The target is a PaaI family thioesterase from an unclassified Vibrio.

Target sequence: MKVVKPNSHSSCIACGESNLSSHSFGLQFLTDSESSVIAKVTLDERYQGYSQVLHGGVISTLLDAAMTHCLFSKSIEAMTAELNVRFIKSVPINQELEIGAQLSGERRGIYQLTSYISLRGDILARGKAKFLIGKCKLM

Starting binder: SRRFLFSFTVTRDDPGGKPTARLRFGLDENGRLTVDFTADKDAPDRDFLRDFLFAARYFLDKFKNFLR

Here is the predicted structure of the unmutated complex.
């Protein structure tokens, strides 16, 4: 089942829609289980850091987006408060990657999630994050 | 005083597994952005710092959008 993003993400780099004035990865997450989501994506040379390898910032963004959408699949809007990224192996460009996330824990408005990037079942990077529920008018 | 904190940590998967760098965003009592950067004494290289800054911009933009 497709994960529906909120309007607040319409201009998101990871999941926002392309138009003449913006670019995005165009990620579409699907529910994989009750508390997990998955997407597949191929990213080209625009996103490389070292030759033929995805930029580490892009890797981190993909991991966070997966966890954010895992919460969206449960109708939870929350803000990333803590993110740890582990680079395990180089993540190549121009290969179909699997990006997934799972809700691993929840208490008192704090959500703990994990995420991964894999290629043909081989885990290349992992994320762990804490999300804080809530909206406030600070702007 | 109240602070809202974003914490972003990157580690490389090596035998030690220790953090290479950490970047934290917060808000002071007046709602102004505070930024705190710490790194392992072995200093991250330029490519690592570039990656970190890319991710920091992403999280800052996300924080702004979430608060609207």
């Amino acid at each position: 089942m497709k994960v529906v993003k909120p309007n607040s993400h319409s201009s998101c780099i990871a999941c926002g829609e392309s138009n003449l004035s913006s670019h995005s990865f165009g990620l579409q997450f699907l529910t994989d289980s009750e508390s997990s989501v998955i997407a597949k994506v191929t990213l080209d040379e625009r996103y490389q850091g070292y030759s033929q390898v995805l930029h580490g910032g892009v890797i981190s963004t993909l991991l966070d987006a997966a966890m954010t959408h895992c919460l969206f699949s449960k109708s939870i809007e929350a803000m990333t408060a803590e993110l740890n990224v582990r680079f395990i192996k180089s993540v190549p460009i121009n290969q179909e990657l699997e990006i997934g996330a799972q809700l691993s824990g929840e208490r008192r408005g704090i959500y703990q999630l994990t995420s991964y990037i894999s290629l043909r079942g081989d885990i290349l990077a992992r994320g762990k994050a804490k999300f804080l529920i809530g909206k406030c008018k600070l702007m | 005083s109240r602070r809202f904190l974003f914490s972003f940590t990157v580690t490389r998967d090596d035998p030690g597994g220790k953090p290479t760098a950490r970047l934290r965003f917060g808000l002071d009592e007046n709602g102004r952005l505070t930024v705190d950067f710490t790194a392992d004494k072995d200093a991250p290289d330029r490519d690592f710092l570039r990656d970190f800054l890319f991710a920091a911009r992403y999280f800052l933009d996300k924080f702004k959008n979430f608060l609207r």

All structures and effects on binding described here are computed predictions, not measurements.

## Design 1: positions 45 and 63

Glutamate in place of the binder's Asp45 and tyrosine in place of Phe63 leave predicted binding unchanged. Position 45 loses only a faint touch on target Tyr50. Tyr63 still rests on target Met79, reaches Cys136 and hydrogen-bonds to the Thr80 backbone, to no net benefit. The starting binder remains the incumbent.

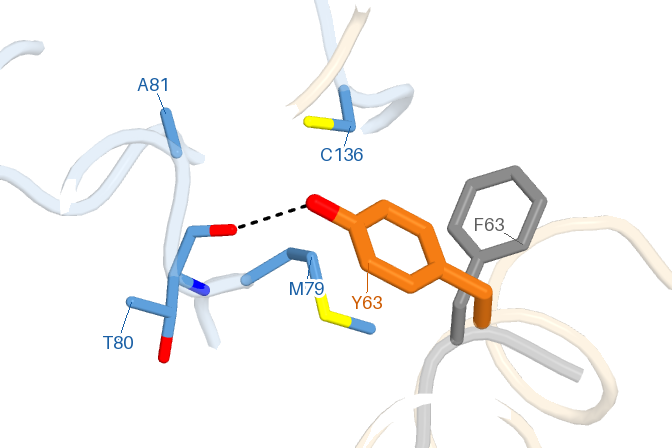
Tyrosine in place of Phe63 near target Met79, Thr80, Ala81 and Cys136, with the old side chain gray, the new one orange and target residues blue. Each close-up shows one of several predicted models, with close polar atoms joined by dashes; some don't hold up in repeat predictions, and the text doesn't count them.

## Design 2: positions 47 and 68

With leucine in place of Asp47 and glutamine in place of Arg68, predicted affinity holds level. Leu47 lies against target Tyr50 without the aspartate's hydrogen bond, suggesting that bond is dispensable. Position 68 stays off the interface.

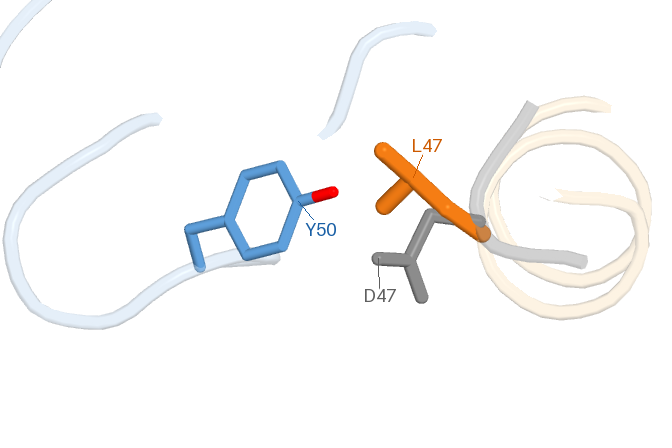
Leucine in place of Asp47 beside target Tyr50.

## Design 3: positions 6, 50 and 66

Methionine in place of Phe6, aspartate in place of Arg50 and leucine in place of Phe66 perform about like the incumbent in silico. Met6 only grazes target Ala81, Asp50 gives up the hydrogen bond to target His55, and Leu66 keeps just Met79 from the ring's broad footprint. New packing between binder Phe63 and target Leu138 may partly compensate.

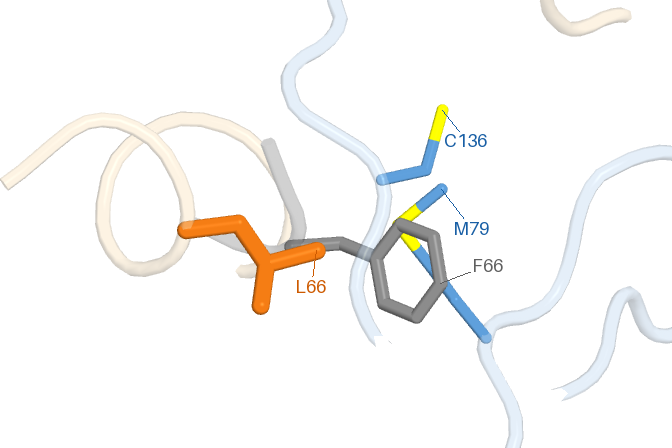
Leucine in place of Phe66 near target Met79 and Cys136, with the old binder laid onto the new pose.

## Design 4: positions 8, 11 and 63

Predicted binding is essentially unchanged by leucine in place of Phe8, aspartate in place of Thr11 and tyrosine in place of Phe63. In the incumbent, Phe8 covers target Ser60 and Leu83, while Thr11 pairs backbones with target Val85 and Phe87. The variant has no reliable pose, so the tie says little about these contacts.

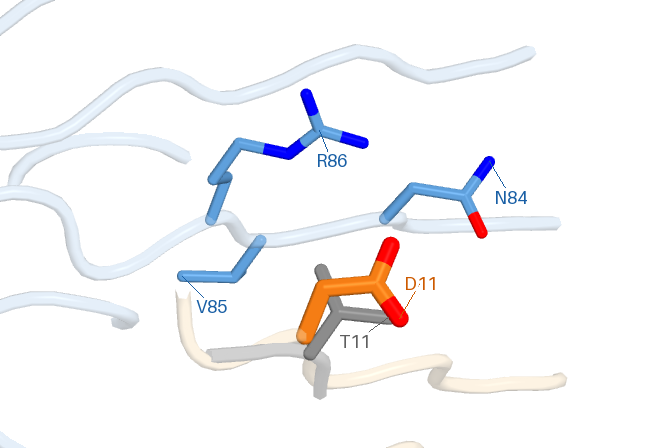
Aspartate in place of Thr11 near target Asn84, Val85 and Arg86.

## Design 5: positions 11 and 50

Serine in place of Thr11 and histidine in place of Arg50 make little difference to predicted affinity. Both could still form hydrogen bonds, as the old side chains do with target Val85 and His55, but the pose is too uncertain to tell.

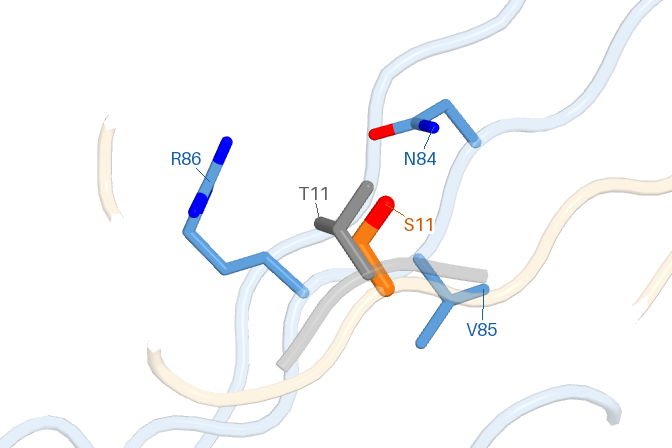
Serine in place of Thr11 near target Asn84, Val85 and Arg86.

## Design 6: positions 4, 59 and 66

Methionine in place of Phe4, histidine in place of Phe59 and leucine in place of Phe66 are predicted to diminish binding, and the pose is uncertain. Leu66 was tolerated in design 3, which casts suspicion on the others. Polar histidine may be a poor fit where Phe59 meets target Asp64, Thr80 and Leu83.

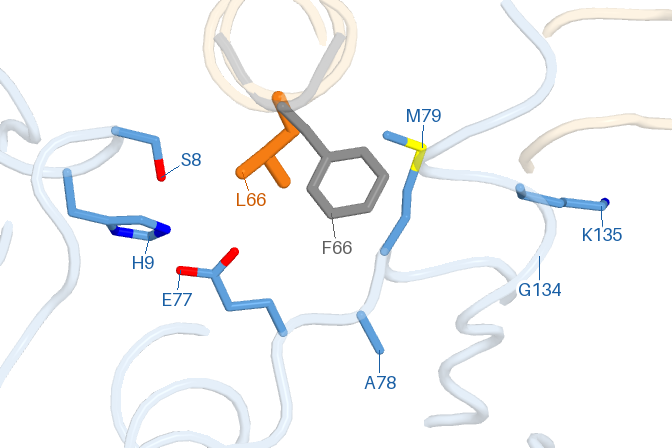
Leucine in place of Phe66 near target Ser8, His9, Glu77, Ala78, Met79, Gly134 and Lys135.

## Design 7: positions 5 and 6

With phenylalanine in place of Leu5 and tyrosine in place of Phe6, the modelled interaction gets stronger. Leu5 hardly reached target Ala81, whereas Phe5 settles against Leu138. Tyr6 keeps target Thr80 and Ala81 and adds Met79. Wider aromatic cover of this nonpolar patch plausibly helps, though neither substitution is tested alone. This design becomes the incumbent.

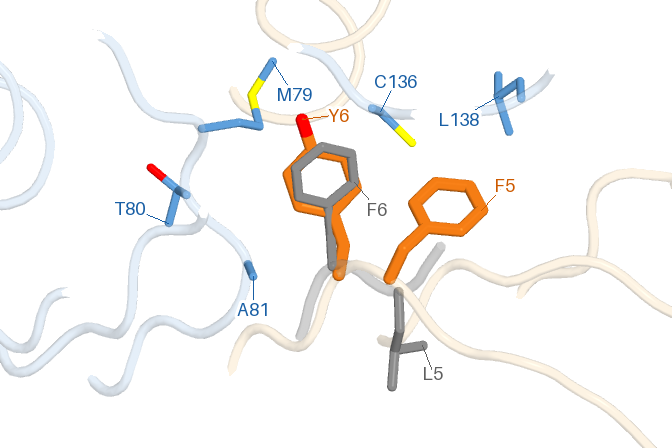
Phenylalanine in place of Leu5 and tyrosine in place of Phe6 near target Met79, Thr80, Ala81, Cys136 and Leu138.

## Design 8: positions 55 and 66

Predicted affinity decreases sharply with valine in place of Ala55 and methionine in place of Phe66. Ala55 sits just off target Gly57 and Ser60, and Phe66 spans target Met79, Gly134 and Lys135. Crowding at the first site or loss of the ring at the second could be responsible, but no dependable pose settles it.

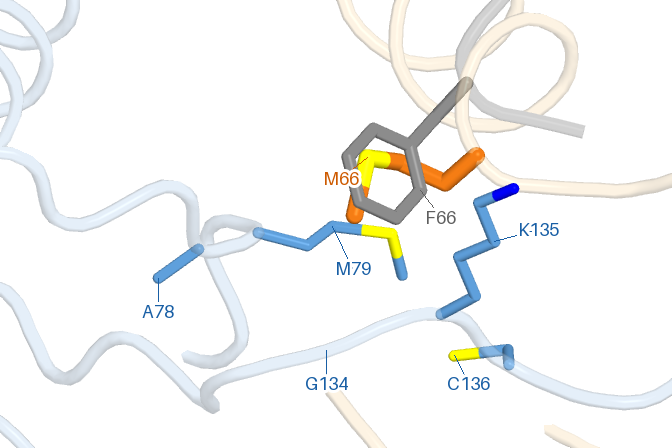
Methionine in place of Phe66 near target Ala78, Met79, Gly134, Lys135 and Cys136.

## Design 9: positions 47 and 55

Glutamine in place of Asp47, together with valine in place of Ala55, greatly underperforms in silico, again without a trustworthy pose. Position 47, beside target Tyr50, accepted leucine earlier. The valine shared with design 8 is therefore the likelier problem in this incumbent's setting.

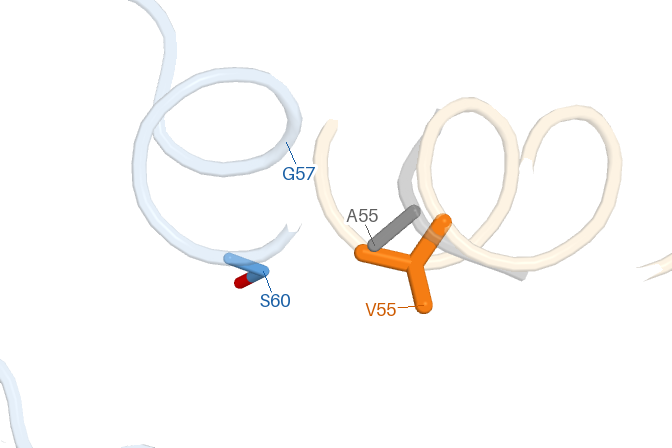
Valine in place of Ala55 near target Gly57 and Ser60.

## Design 10: positions 51 and 54

Tyrosine in place of Asp51 and histidine in place of Phe54 make the modelled interaction much weaker. Asp51 hydrogen-bonds to target His55 and the Gly56 backbone at the start of a helix, a favorable spot for a carboxylate. Phe54 covers target His55, Gly57 and Val58. The new pose is unresolved, but a bulky tyrosine and a more polar ring probably suit these roles badly.

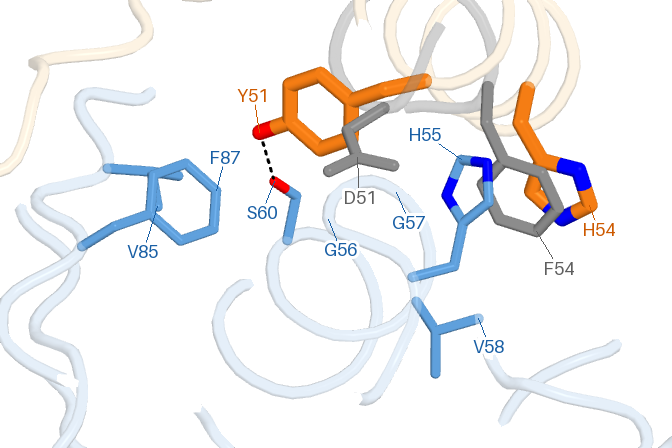
Tyrosine in place of Asp51 and histidine in place of Phe54 near target His55, Gly56, Gly57, Val58, Ser60, Val85 and Phe87.

## Design 11: positions 51 and 63

Predicted binding is greatly reduced by asparagine in place of Asp51 and leucine in place of Phe63. Asparagine keeps the size but not the charge, which may matter beside target Gly56. Leucine also offers less surface than Phe63, which in the incumbent lies on target Cys136 and Leu138. With the pose uncertain, either could be the cause.

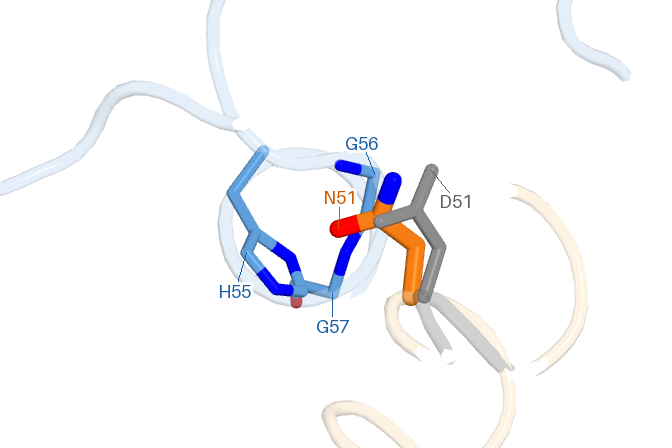
Asparagine in place of Asp51 near target His55, Gly56 and Gly57, with the variant laid onto the earlier pose.

## Design 12: positions 54 and 55

Aspartate in place of both Phe54 and Ala55 is predicted to diminish binding severely. No credible pose emerges. Carboxylates facing target Gly57, Val58 and Ser60 would probably be costly to bury, and the ring's packing is lost too.

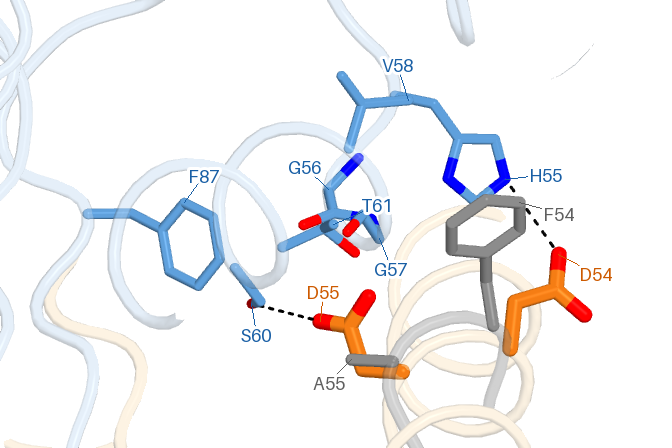
Aspartate in place of Phe54 and Ala55 near target His55, Gly56, Gly57, Val58, Ser60, Thr61 and Phe87.

## Design 13: positions 5 and 62

With tryptophan in place of Phe5 and glutamate in place of Lys62, predicted affinity decreases and the pose becomes doubtful. Lys62 forms a salt bridge with target Asp64 and a hydrogen bond with Thr68, so reversing its charge likely brings repulsion. Tryptophan's fit against target Leu138 is unknown.

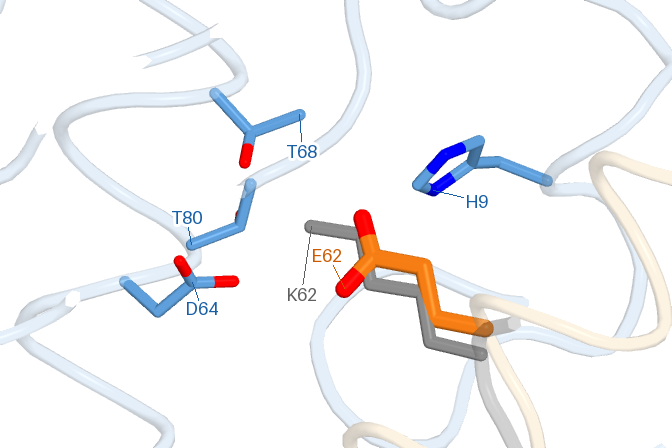
Glutamate in place of Lys62 near target His9, Asp64, Thr68 and Thr80.

## Design 14: positions 8 and 63

Alanine in place of both Phe8 and Phe63 weakens the modelled interaction. Ala8 loses target Ser60 and scarcely reaches Leu83. Ala63 loses target Cys136 and Leu138 and only brushes Met79. Methyl groups apparently cannot replace this nonpolar packing.

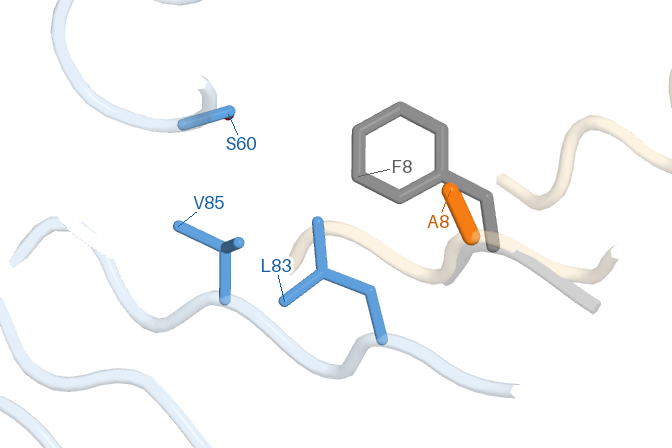
Alanine in place of Phe8 near target Ser60, Leu83 and Val85.

## Design 15: positions 13 and 55

Glutamate in place of Asp13, with valine in place of Ala55, outperforms the incumbent in silico. The pose shifts as the binder's first strand slides along the target's: binder Thr9 takes over from Ser7 in pairing with target Ala81. Glu13 loses the salt bridge to target Arg86, but hydrogen-bonds to Asn84 and pairs backbones with Val85 as well as Phe87.

Val55 now packs against target Gly57. Because valine also appears in designs 8 and 9, its effect seems to depend on context, and the shift may make room for it. This design is the new incumbent.

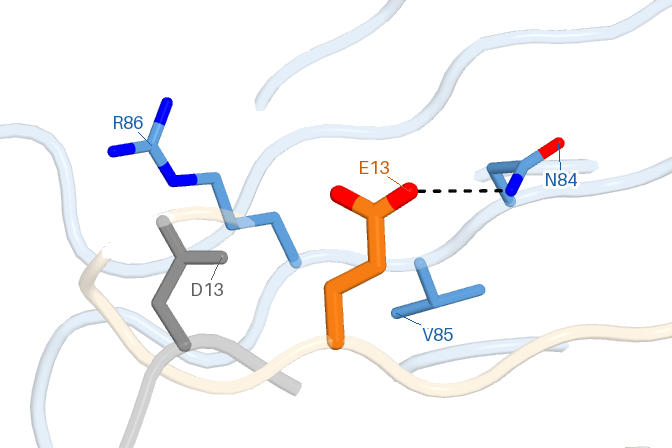
Glutamate in place of Asp13 near target Asn84, Val85 and Arg86, with the old binder laid onto the new pose.

## Design 16: positions 15 and 54

Predicted binding is reduced with glutamate in place of Pro15 and methionine in place of Phe54. Glu15 stays on target Ile88, and Met54 keeps the ring's partners. However, binder Asp51 and Val55 no longer pack against target Gly57, hinting that flexible methionine seats the helix less well.

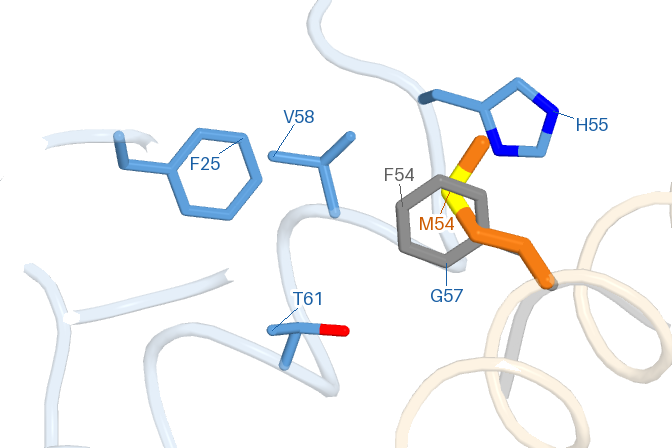
Methionine in place of Phe54 near target Phe25, His55, Gly57, Val58 and Thr61.

## Design 17: positions 8 and 62

Tryptophan in place of Phe8 and arginine in place of Lys62 bring a large decrease in predicted affinity. Trp8 still meets target Ala81. Arg62 retains the salt bridge to target Asp64 and adds contacts with Ala78 and Met79. The contacts do not explain the loss, though both side chains are bulkier.

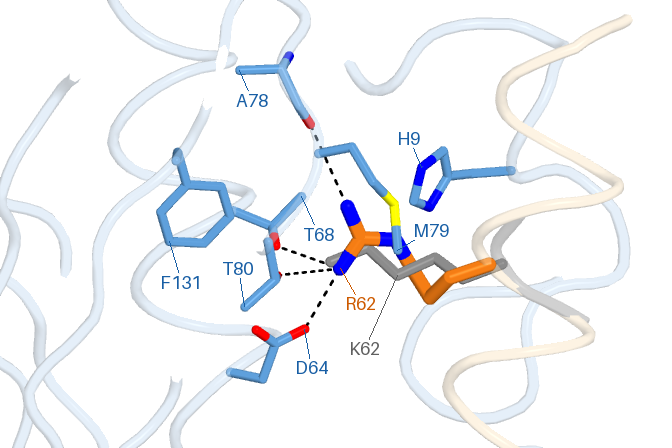
Arginine in place of Lys62 near target His9, Asp64, Thr68, Ala78, Met79, Thr80 and Phe131.

## Design 18: positions 14, 15 and 55

The design with asparagine in place of Asp14, serine in place of Pro15 and threonine in place of Val55 underperforms in silico. Position 14 remains marginal, Ser15 gains a backbone bond to target Phe87, and the more polar Thr55 largely loses target Gly57. As in design 16, removing proline's rigidity may also carry a cost.

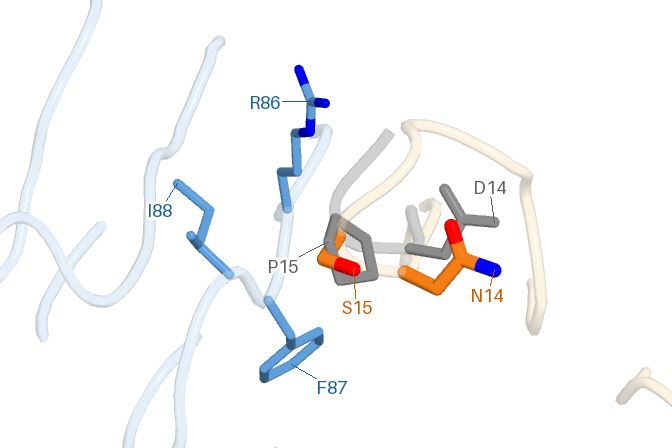
Asparagine in place of Asp14 and serine in place of Pro15 near target Arg86, Phe87 and Ile88.

## Design 19: positions 4, 37 and 59

Tyrosine in place of Phe4, isoleucine in place of Phe37 and valine in place of Phe59 are predicted to boost binding. Positions 4 and 37 have no lasting target contact before or after. Val59 gives up the ring's packing on target Asp64, Thr80 and Leu83, while binder Val55 moves from target Gly57 to Ser60, and binder Tyr58 and Asn65 reach target Ala65 and Ser8. A smaller nonpolar residue may let the helix settle better, although the three substitutions cannot be separated. All are kept.

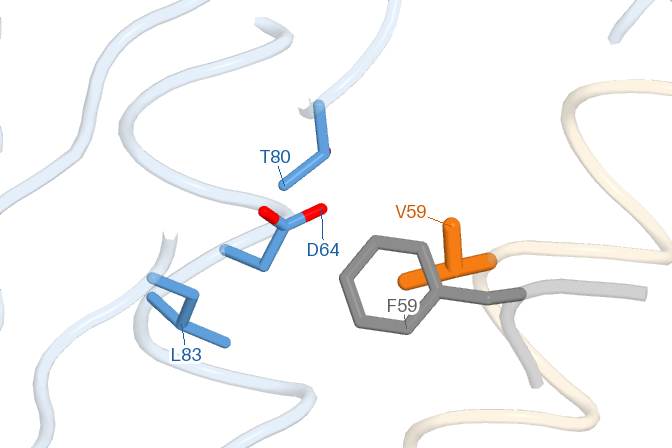
Valine in place of Phe59 near target Asp64, Thr80 and Leu83.

## What the predictions favor

Design 19 is the best overall, combining its substitutions with those of designs 7 and 15. It far outperforms the starting binder in silico and has a confidently modelled interface.

Final binder: SRRYFYSFTVTREDPGGKPTARLRFGLDENGRLTVDITADKDAPDRDFLRDFLFVARYVLDKFKNFLR

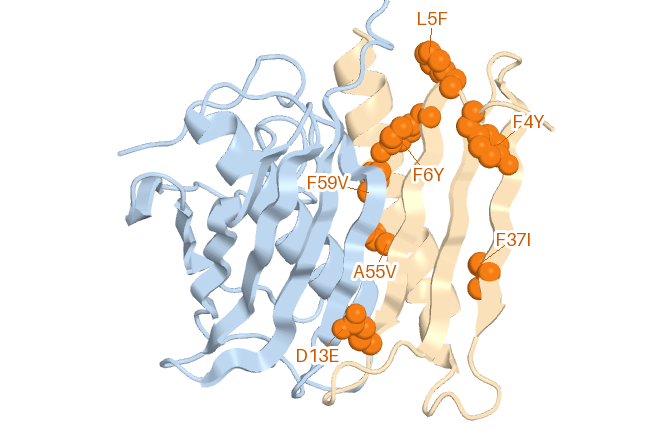
The final complex, with the target pale blue, the binder pale orange and side chains that differ from the start as orange spheres.

The predictions favor a binder strand that pairs, through positions 9, 11 and 13, with the target backbone from Ala81 to Phe87. The best register comes with Glu13, followed by Pro15 against target Ile88. Aromatic side chains at binder positions 5, 6 and 63 cover the patch around target Met79 and Cys136, with Phe66 alongside and Phe8 on target Ala81.

On the binder helix, they favor Asp51 at the backbone of target Gly56 and Gly57, Phe54 over His55 and Val58, and Lys62 at Asp64. Tyr58, never varied, packs on target Thr61 and Asp64. Small nonpolar residues suit positions 55 and 59, although valine at 55 succeeds only alongside Glu13. Positions 45, 47, 50 and 68 appear permissive in the starting pose.

Since every substitution comes with others, the cautions are inferences. The predictions disfavor replacing Asp51, Phe54 or Pro15, putting polar residues at 55 or 59, trimming the rings at 8 and 63 together, and exchanging Lys62, even for arginine. Extra contacts alone do not ensure better predicted binding.